The target is 5-formyltetrahydrofolate cyclo-ligase from Leptospirillum, or possibly one domain of it, and the starting design is a 73-residue minibinder.

Target sequence: MSPEDFLLTRESLLVREKQEMRRGLVARRDALPKEERKRHSLTAGNHALSLIRKVRLEREGSFALVIFLSFGSEIDTRPVISGLFAENSPDLLLLLPSLRRSKEIVLRPWRKDDPLTPGPFGILEPETRESVSPGEVDLFILPGVGFDRAGHRLGYGRGYYDRLLSRSGVGGLRAGLAFSEQVVPEIPSGPGDIPVQYLVTEKGWVACG

Starting design: MSGEDLFRLLPKSKQKVFEAVMDIYDEFGEDISEDEFIALLRERFADDPIALALGIAQLRAYNRAERRRRRRR

The binder's first helix lays F18, V21, M22 and Y25 around the target's F121, while its D26 forms a salt bridge with the target's K103. In the following loop, E30 meets the target's R101 and S102. The third helix runs along the target's T117 to G122 and ends near its E127 and R129.

All structures and binding effects here come from computation, not measurement. Each variant is compared with the reference, the best design so far.

## Position 22

How does M22P affect recognition of the target? Predicted recognition suffers. The binder's M22 rests against the target's K103, F121, R158 and Y160, but the variant cannot be placed reliably. Proline lacks a backbone amide hydrogen and probably distorts the first helix.

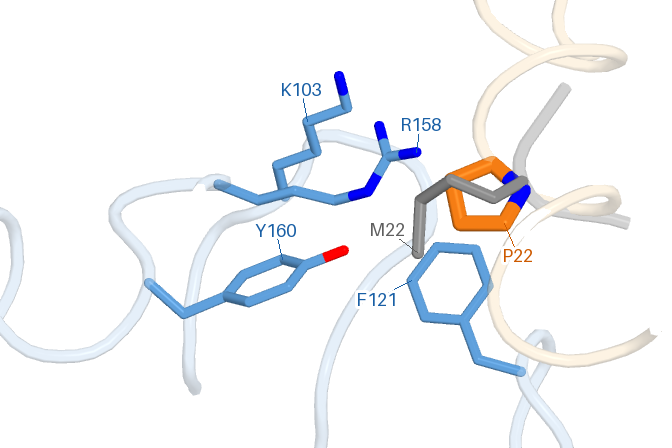
M22P beside the target's K103, F121, R158 and Y160, with the old side chain gray, the new one orange and target residues blue. Only one of the repeated predictions is pictured each time, with dashes for its possible hydrogen bonds; the text goes by what most predictions agree on, which may be fewer bonds.

## Positions 12 and 15

Briefly: K12A with Q15H, and binding? Predicted binding improves, and this variant becomes the reference. The binder's Q15 only grazes the target's V26 and F71, whereas H15 settles against V26 and Y156, plausibly because a flat ring suits those side chains. K12 has no steady partner, and A12 just brushes the target's D30. Contacts also change elsewhere, so neither replacement earns sole credit.

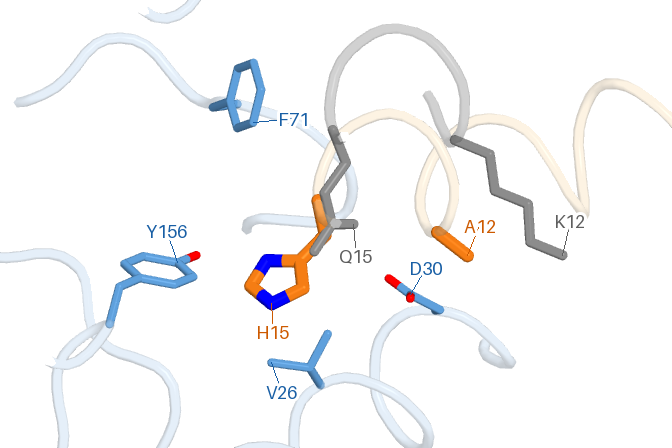
Q15H and K12A with the target's V26, D30, F71 and Y156.

## Positions 62 and 73

Would Y62A with R73E compromise the binder's hold? Yes, the modelled hold weakens. The binder's Y62 lies on the target's G119 and P120, which alanine hardly reaches. E73 stays against the target's R129 and removes a like-charge pairing, so the lost ring is the likelier cause.

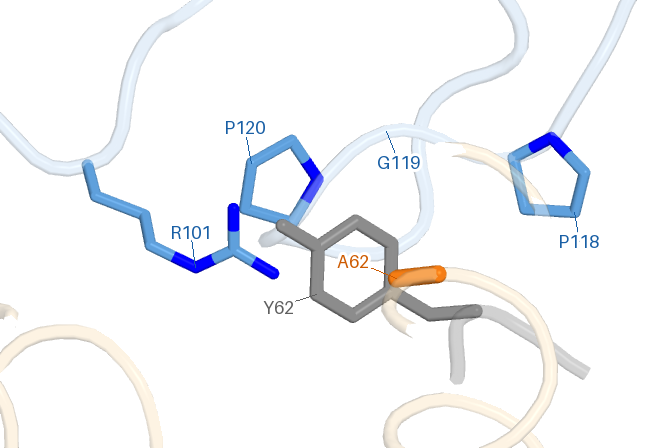
Y62A with the target's R101, P118, G119 and P120.

## Positions 19 and 73

Should E19R with R73Y leave binding intact, or change it? The prediction is a change for the worse. Binder position 19 still skims the target's R158, and position 73 still leans on its R129. These contacts explain little, though bringing another positive charge near R158 may be unfavorable.

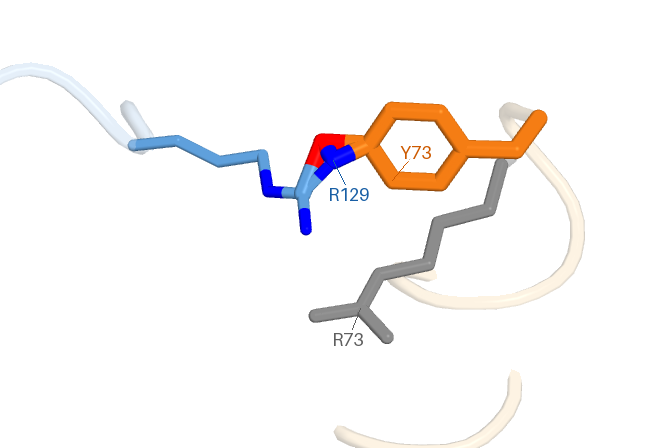
R73Y beside the target's R129.

## Positions 30 and 62

What do E30R and Y62V do to recognition? It suffers badly in the prediction, with no dependable placement of the binder. In the reference, the binder's E30 forms a salt bridge with the target's R101, which arginine would probably repel. Valine also lacks the ring that covers the target's G119 and P120. Either could matter.

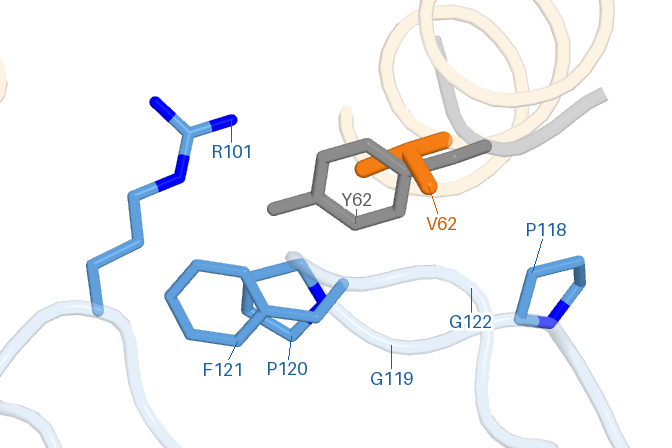
Y62V with the target's R101 and P118 through G122.

## Positions 18 and 22

F18V with M22Y: what happens to binding? Predicted binding is severely impaired, and the binder's position becomes uncertain. Its F18 normally contacts the target's F71 and F121, and its M22 fits against F121, R158 and Y160. Valine may leave a gap and tyrosine may crowd the site, but the effects cannot be separated.

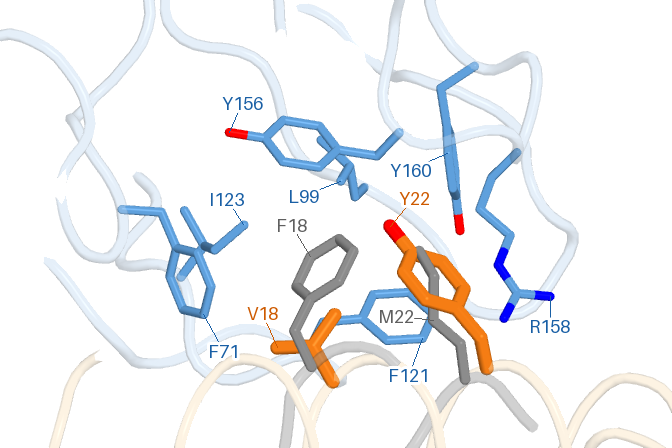
M22Y and F18V among the target's F71, F121, Y156, R158 and Y160.

## Positions 69 and 72

Are R69M and R72S likely to loosen the hold? Unlikely; the computed hold stays about the same, although the binder shifts. Its R69 pairs with the target's E125 but sits near the positive R100 and R129. M69 instead rests on the target's E127 and makes a backbone hydrogen bond to R129, while S72 gives up the salt bridge from R72 to E127. Gains and losses may cancel, and the reference is unchanged.

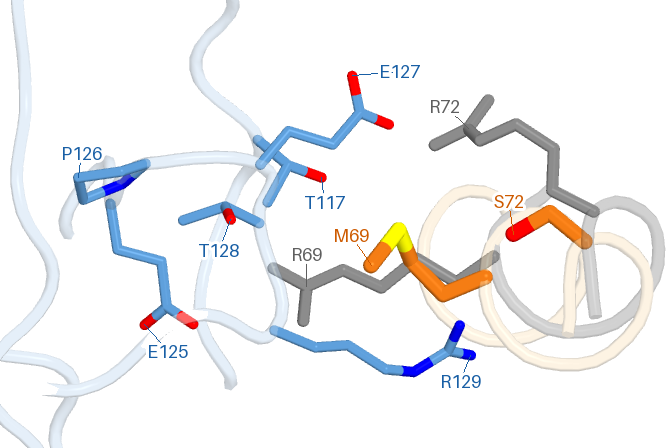
R69M and R72S with the target's T117 and E125 through R129.

## Positions 62 and 73 again

Should I expect binding to stay intact with Y62D and R73H? No, it is predicted to be much worse, with no trustworthy arrangement of the complex. A short, charged aspartate seems a poor cover for the target's G119 and P120. The binder also loses R73, which lies against the target's R129, so aspartate may not act alone.

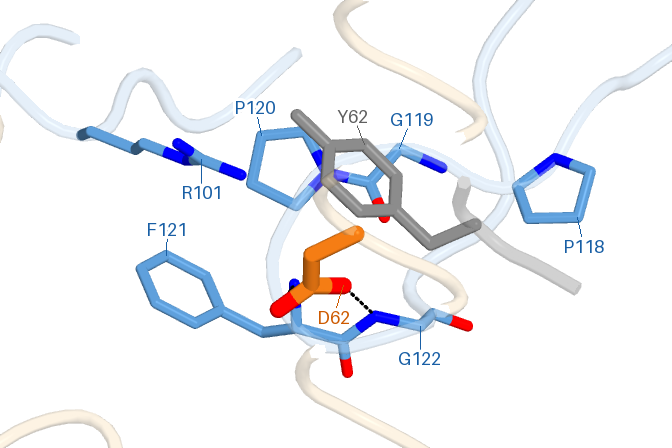
Y62D with the target's R101 and P118 through G122.

## Positions 62 and 72

How well is the target recognised with Y62W and R72H? Far less well in the model, which finds no convincing fit. Tryptophan keeps an aromatic ring but may be too bulky for the binder's spot over the target's G119 and P120. Histidine is also unlikely to preserve the binder's salt bridge to the target's E127.

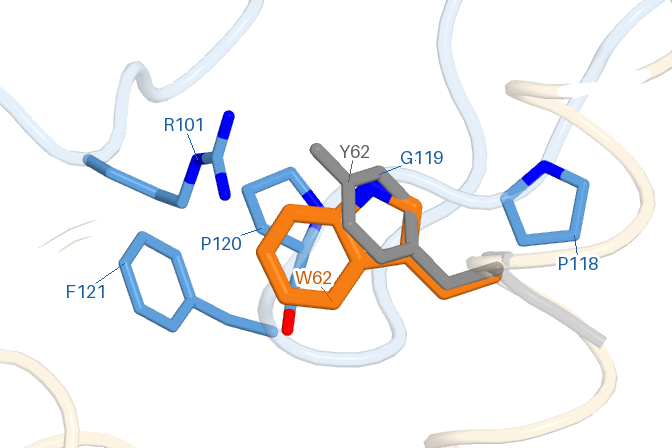
Y62W, with the variant laid onto the earlier design's pose, near the target's R101 and P118 through F121.

## Positions 19 and 21

Briefly: E19Q with V21I, and binding? There is essentially no predicted effect. The binder's Q19 hydrogen-bonds to the target's R158, which E19 only brushes, and I21 meets the target's F121 as valine does. Both conservative replacements appear tolerated, but neither is kept.

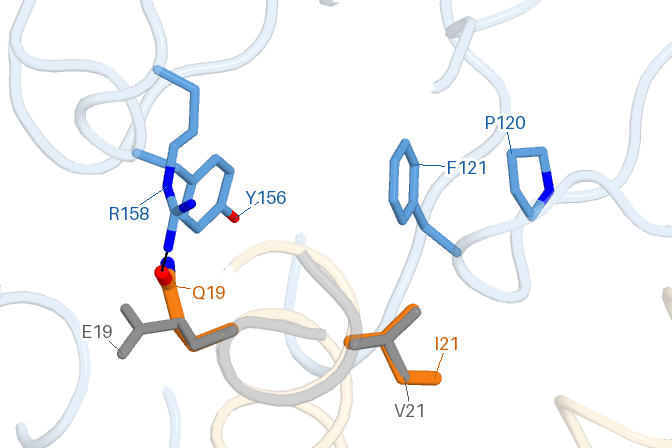
V21I and E19Q with the target's P120, F121, Y156 and R158.

## Position 19

Would E19D compromise the hold? Probably not; the modelled hold is about the same. The binder's D19 turns a glancing contact with the target's R158 into a salt bridge, perhaps gaining little because both charges must shed water to pair. The reference keeps E19.

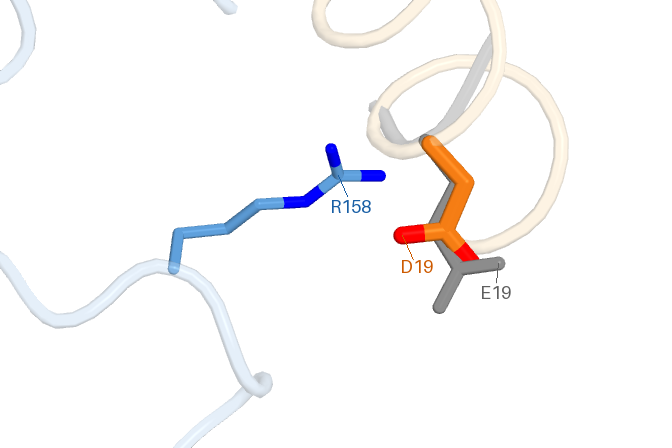
E19D beside the target's R158.

## Positions 7 and 69

Do F7D and R69L leave binding intact, or change it? They change predicted binding for the better, giving a new reference. The binder's L69 rests against the target's E127, losing the salt bridge to E125 but escaping the like charges of R100 and R129. D7, like F7, only grazes the target's K34, though its charge may suit that lysine. Either replacement could contribute.

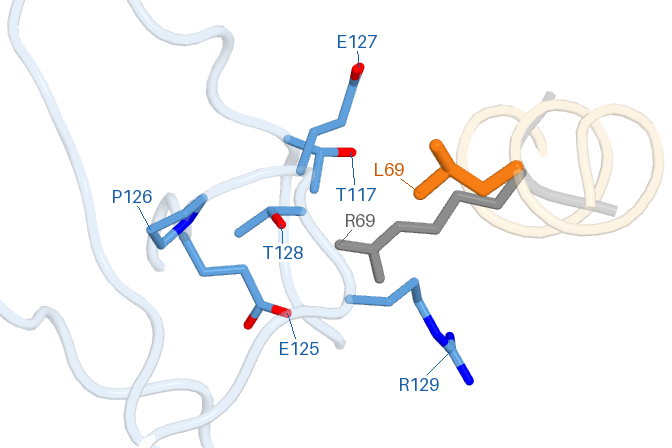
R69L with the target's T117 and E125 through R129.

## Positions 30 and 62 again

What is the effect of E30T with Y62E on recognition? Predicted recognition falls sharply. The binder's T30 still touches the target's R101 but loses the salt bridge. E62 makes its own bridge to R101 and stays on the target's G119 and P120. The contacts alone hardly explain so large a drop, though glutamate may cover this surface less well than a ring.

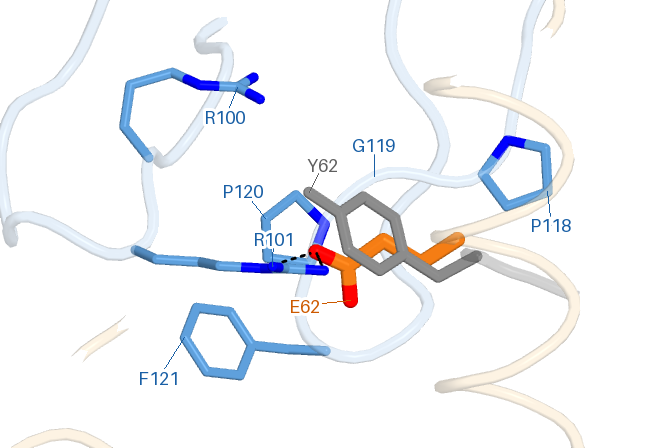
Y62E with the target's R100, R101 and P118 through F121.

## Positions 30 and 65

And binding with E30K and A65F? It is predicted to weaken. The binder's K30 makes a backbone hydrogen bond to the target's R101 but cannot form the salt bridge. F65 contacts the target's T117 and E127 instead of P118, and the binder's L69 loses its contact with E127. Charge reversal, crowding or both may be responsible.

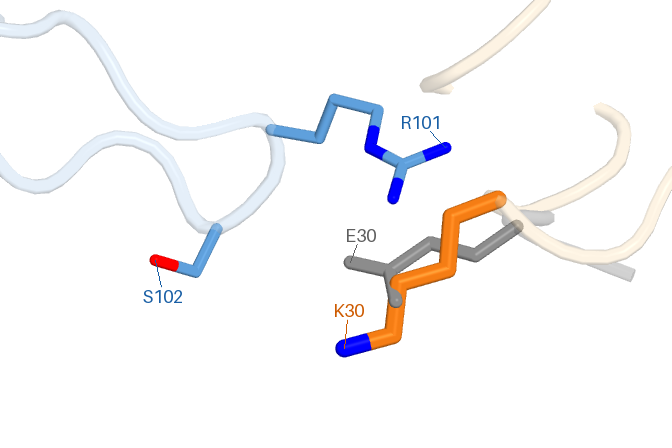
E30K beside the target's R101 and S102.

## Position 11

Is P11L likely to compromise the hold? Unlikely; the computed hold tightens, and this variant becomes the reference. The binder's L11 keeps proline's contacts with the target's D30 and S73 and also reaches G72, while the binder's D7 gains a salt bridge to the target's R37. Leucine may both fill the space better and let the helix settle differently.

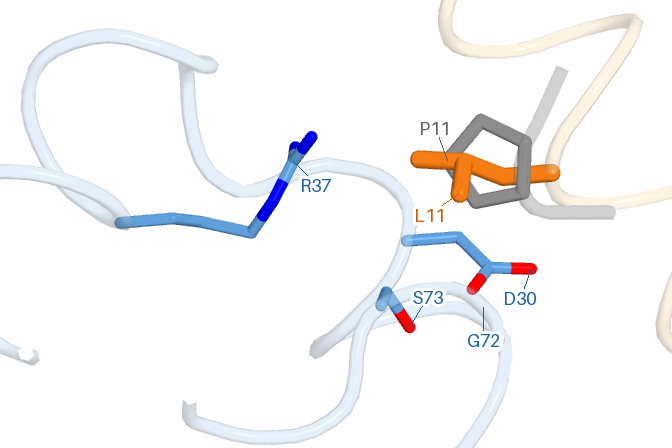
P11L with the target's D30, R37, G72 and S73.

## Positions 11 and 65

Should I expect L11N with A65S to alter binding? No, predicted binding stays about level, and neither is kept. The binder's N11 retains the target's D30 and S73 but loses G72. S65 remains on the target's P118 and adds a hydrogen bond to T117, which may offset that loss.

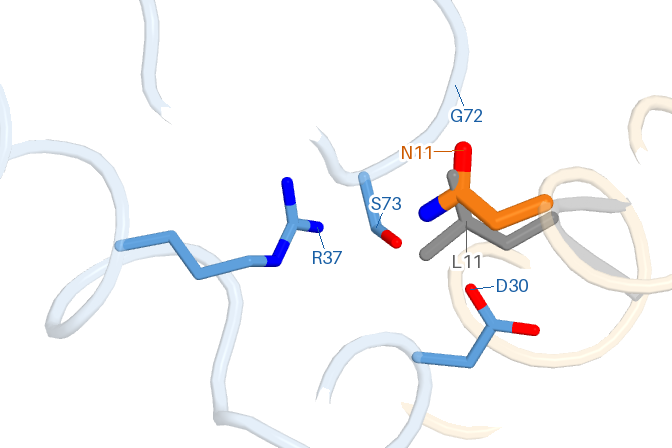
L11N with the target's D30, R37, G72 and S73.

## Position 58

How does Q58K affect recognition? It suffers in the prediction. The binder's Q58 hydrogen-bonds to the backbone of the target's F121 and lies against G122. Lysine loses that bond and scarcely reaches G122, suggesting that the neutral amide is the better fit.

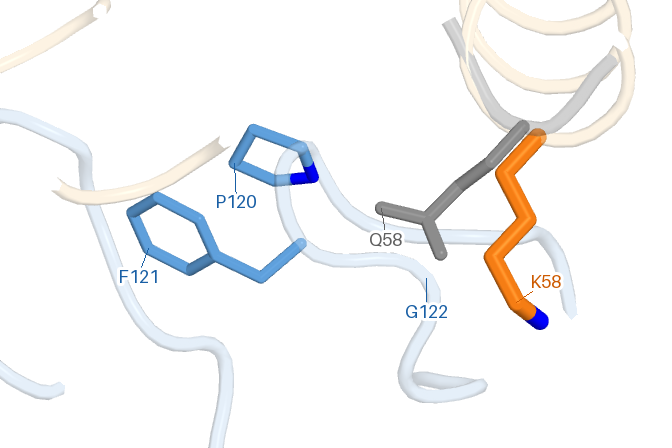
Q58K with the target's P120, F121 and G122.

## Positions 11 and 22

Briefly: L11N with M22A, and binding? Predicted binding is about unchanged, so the reference stands. The binder's N11 touches the target's G72 and S73 but loses D30. A22 keeps the target's F121 and R158 but loses Y160, while the binder's Y25 gains contact with the target's P120. Methionine thus seems dispensable here, consistent with the earlier proline upsetting the helix.

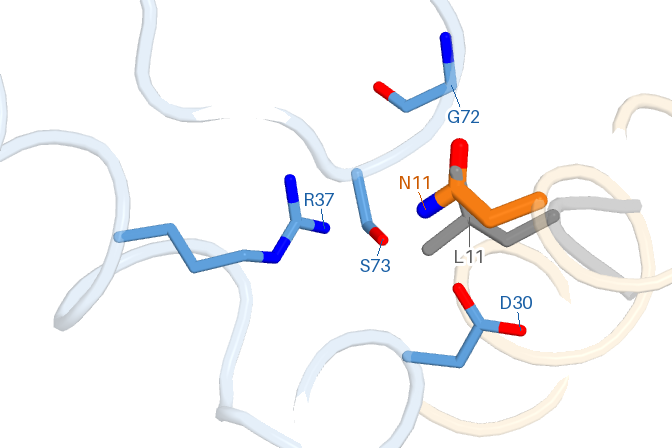
L11N beside the target's D30, R37, G72 and S73.

## What the target wants

The best design carries F7D, P11L, K12A, Q15H and R69L. It is predicted to bind far better than the start, with a confidently modelled interface.

Final design: MSGEDLDRLLLASKHKVFEAVMDIYDEFGEDISEDEFIALLRERFADDPIALALGIAQLRAYNRAERRLRRRR

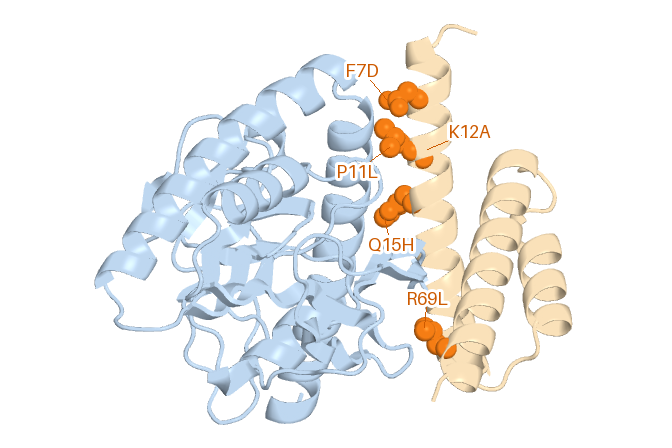
The final complex, with the target pale blue, the binder pale orange and side chains that differ from the start as orange spheres.

The predictions favor a first helix that surrounds the target's F121 with the binder's F18, V21, M22 and Y25, with isoleucine at 21 or alanine at 22 tolerated. They favor leucine over proline at 11, although asparagine also appears acceptable. The binder's H15 fits against the target's V26 and Y156. Its acidic D7, E19, D23, D26 and E30 complement the target's basic R37, R158, K103 and R101.

On the third helix, they favor glutamine at 58 for the target's F121 backbone, tyrosine at 62 over its G119 and P120, a small residue at 65 beside its P118, and leucine at 69 against its T117 and E127. Every variant that replaces the binder's Y62 or E30 fares worse, though each carries a second replacement.

The predictions argue against proline at 22 and lysine at 58. Less certainly, since the evidence comes from pairs, they disfavor positive charge at 19 or 30, shrinking F18, and bulky rings at 22 or 65.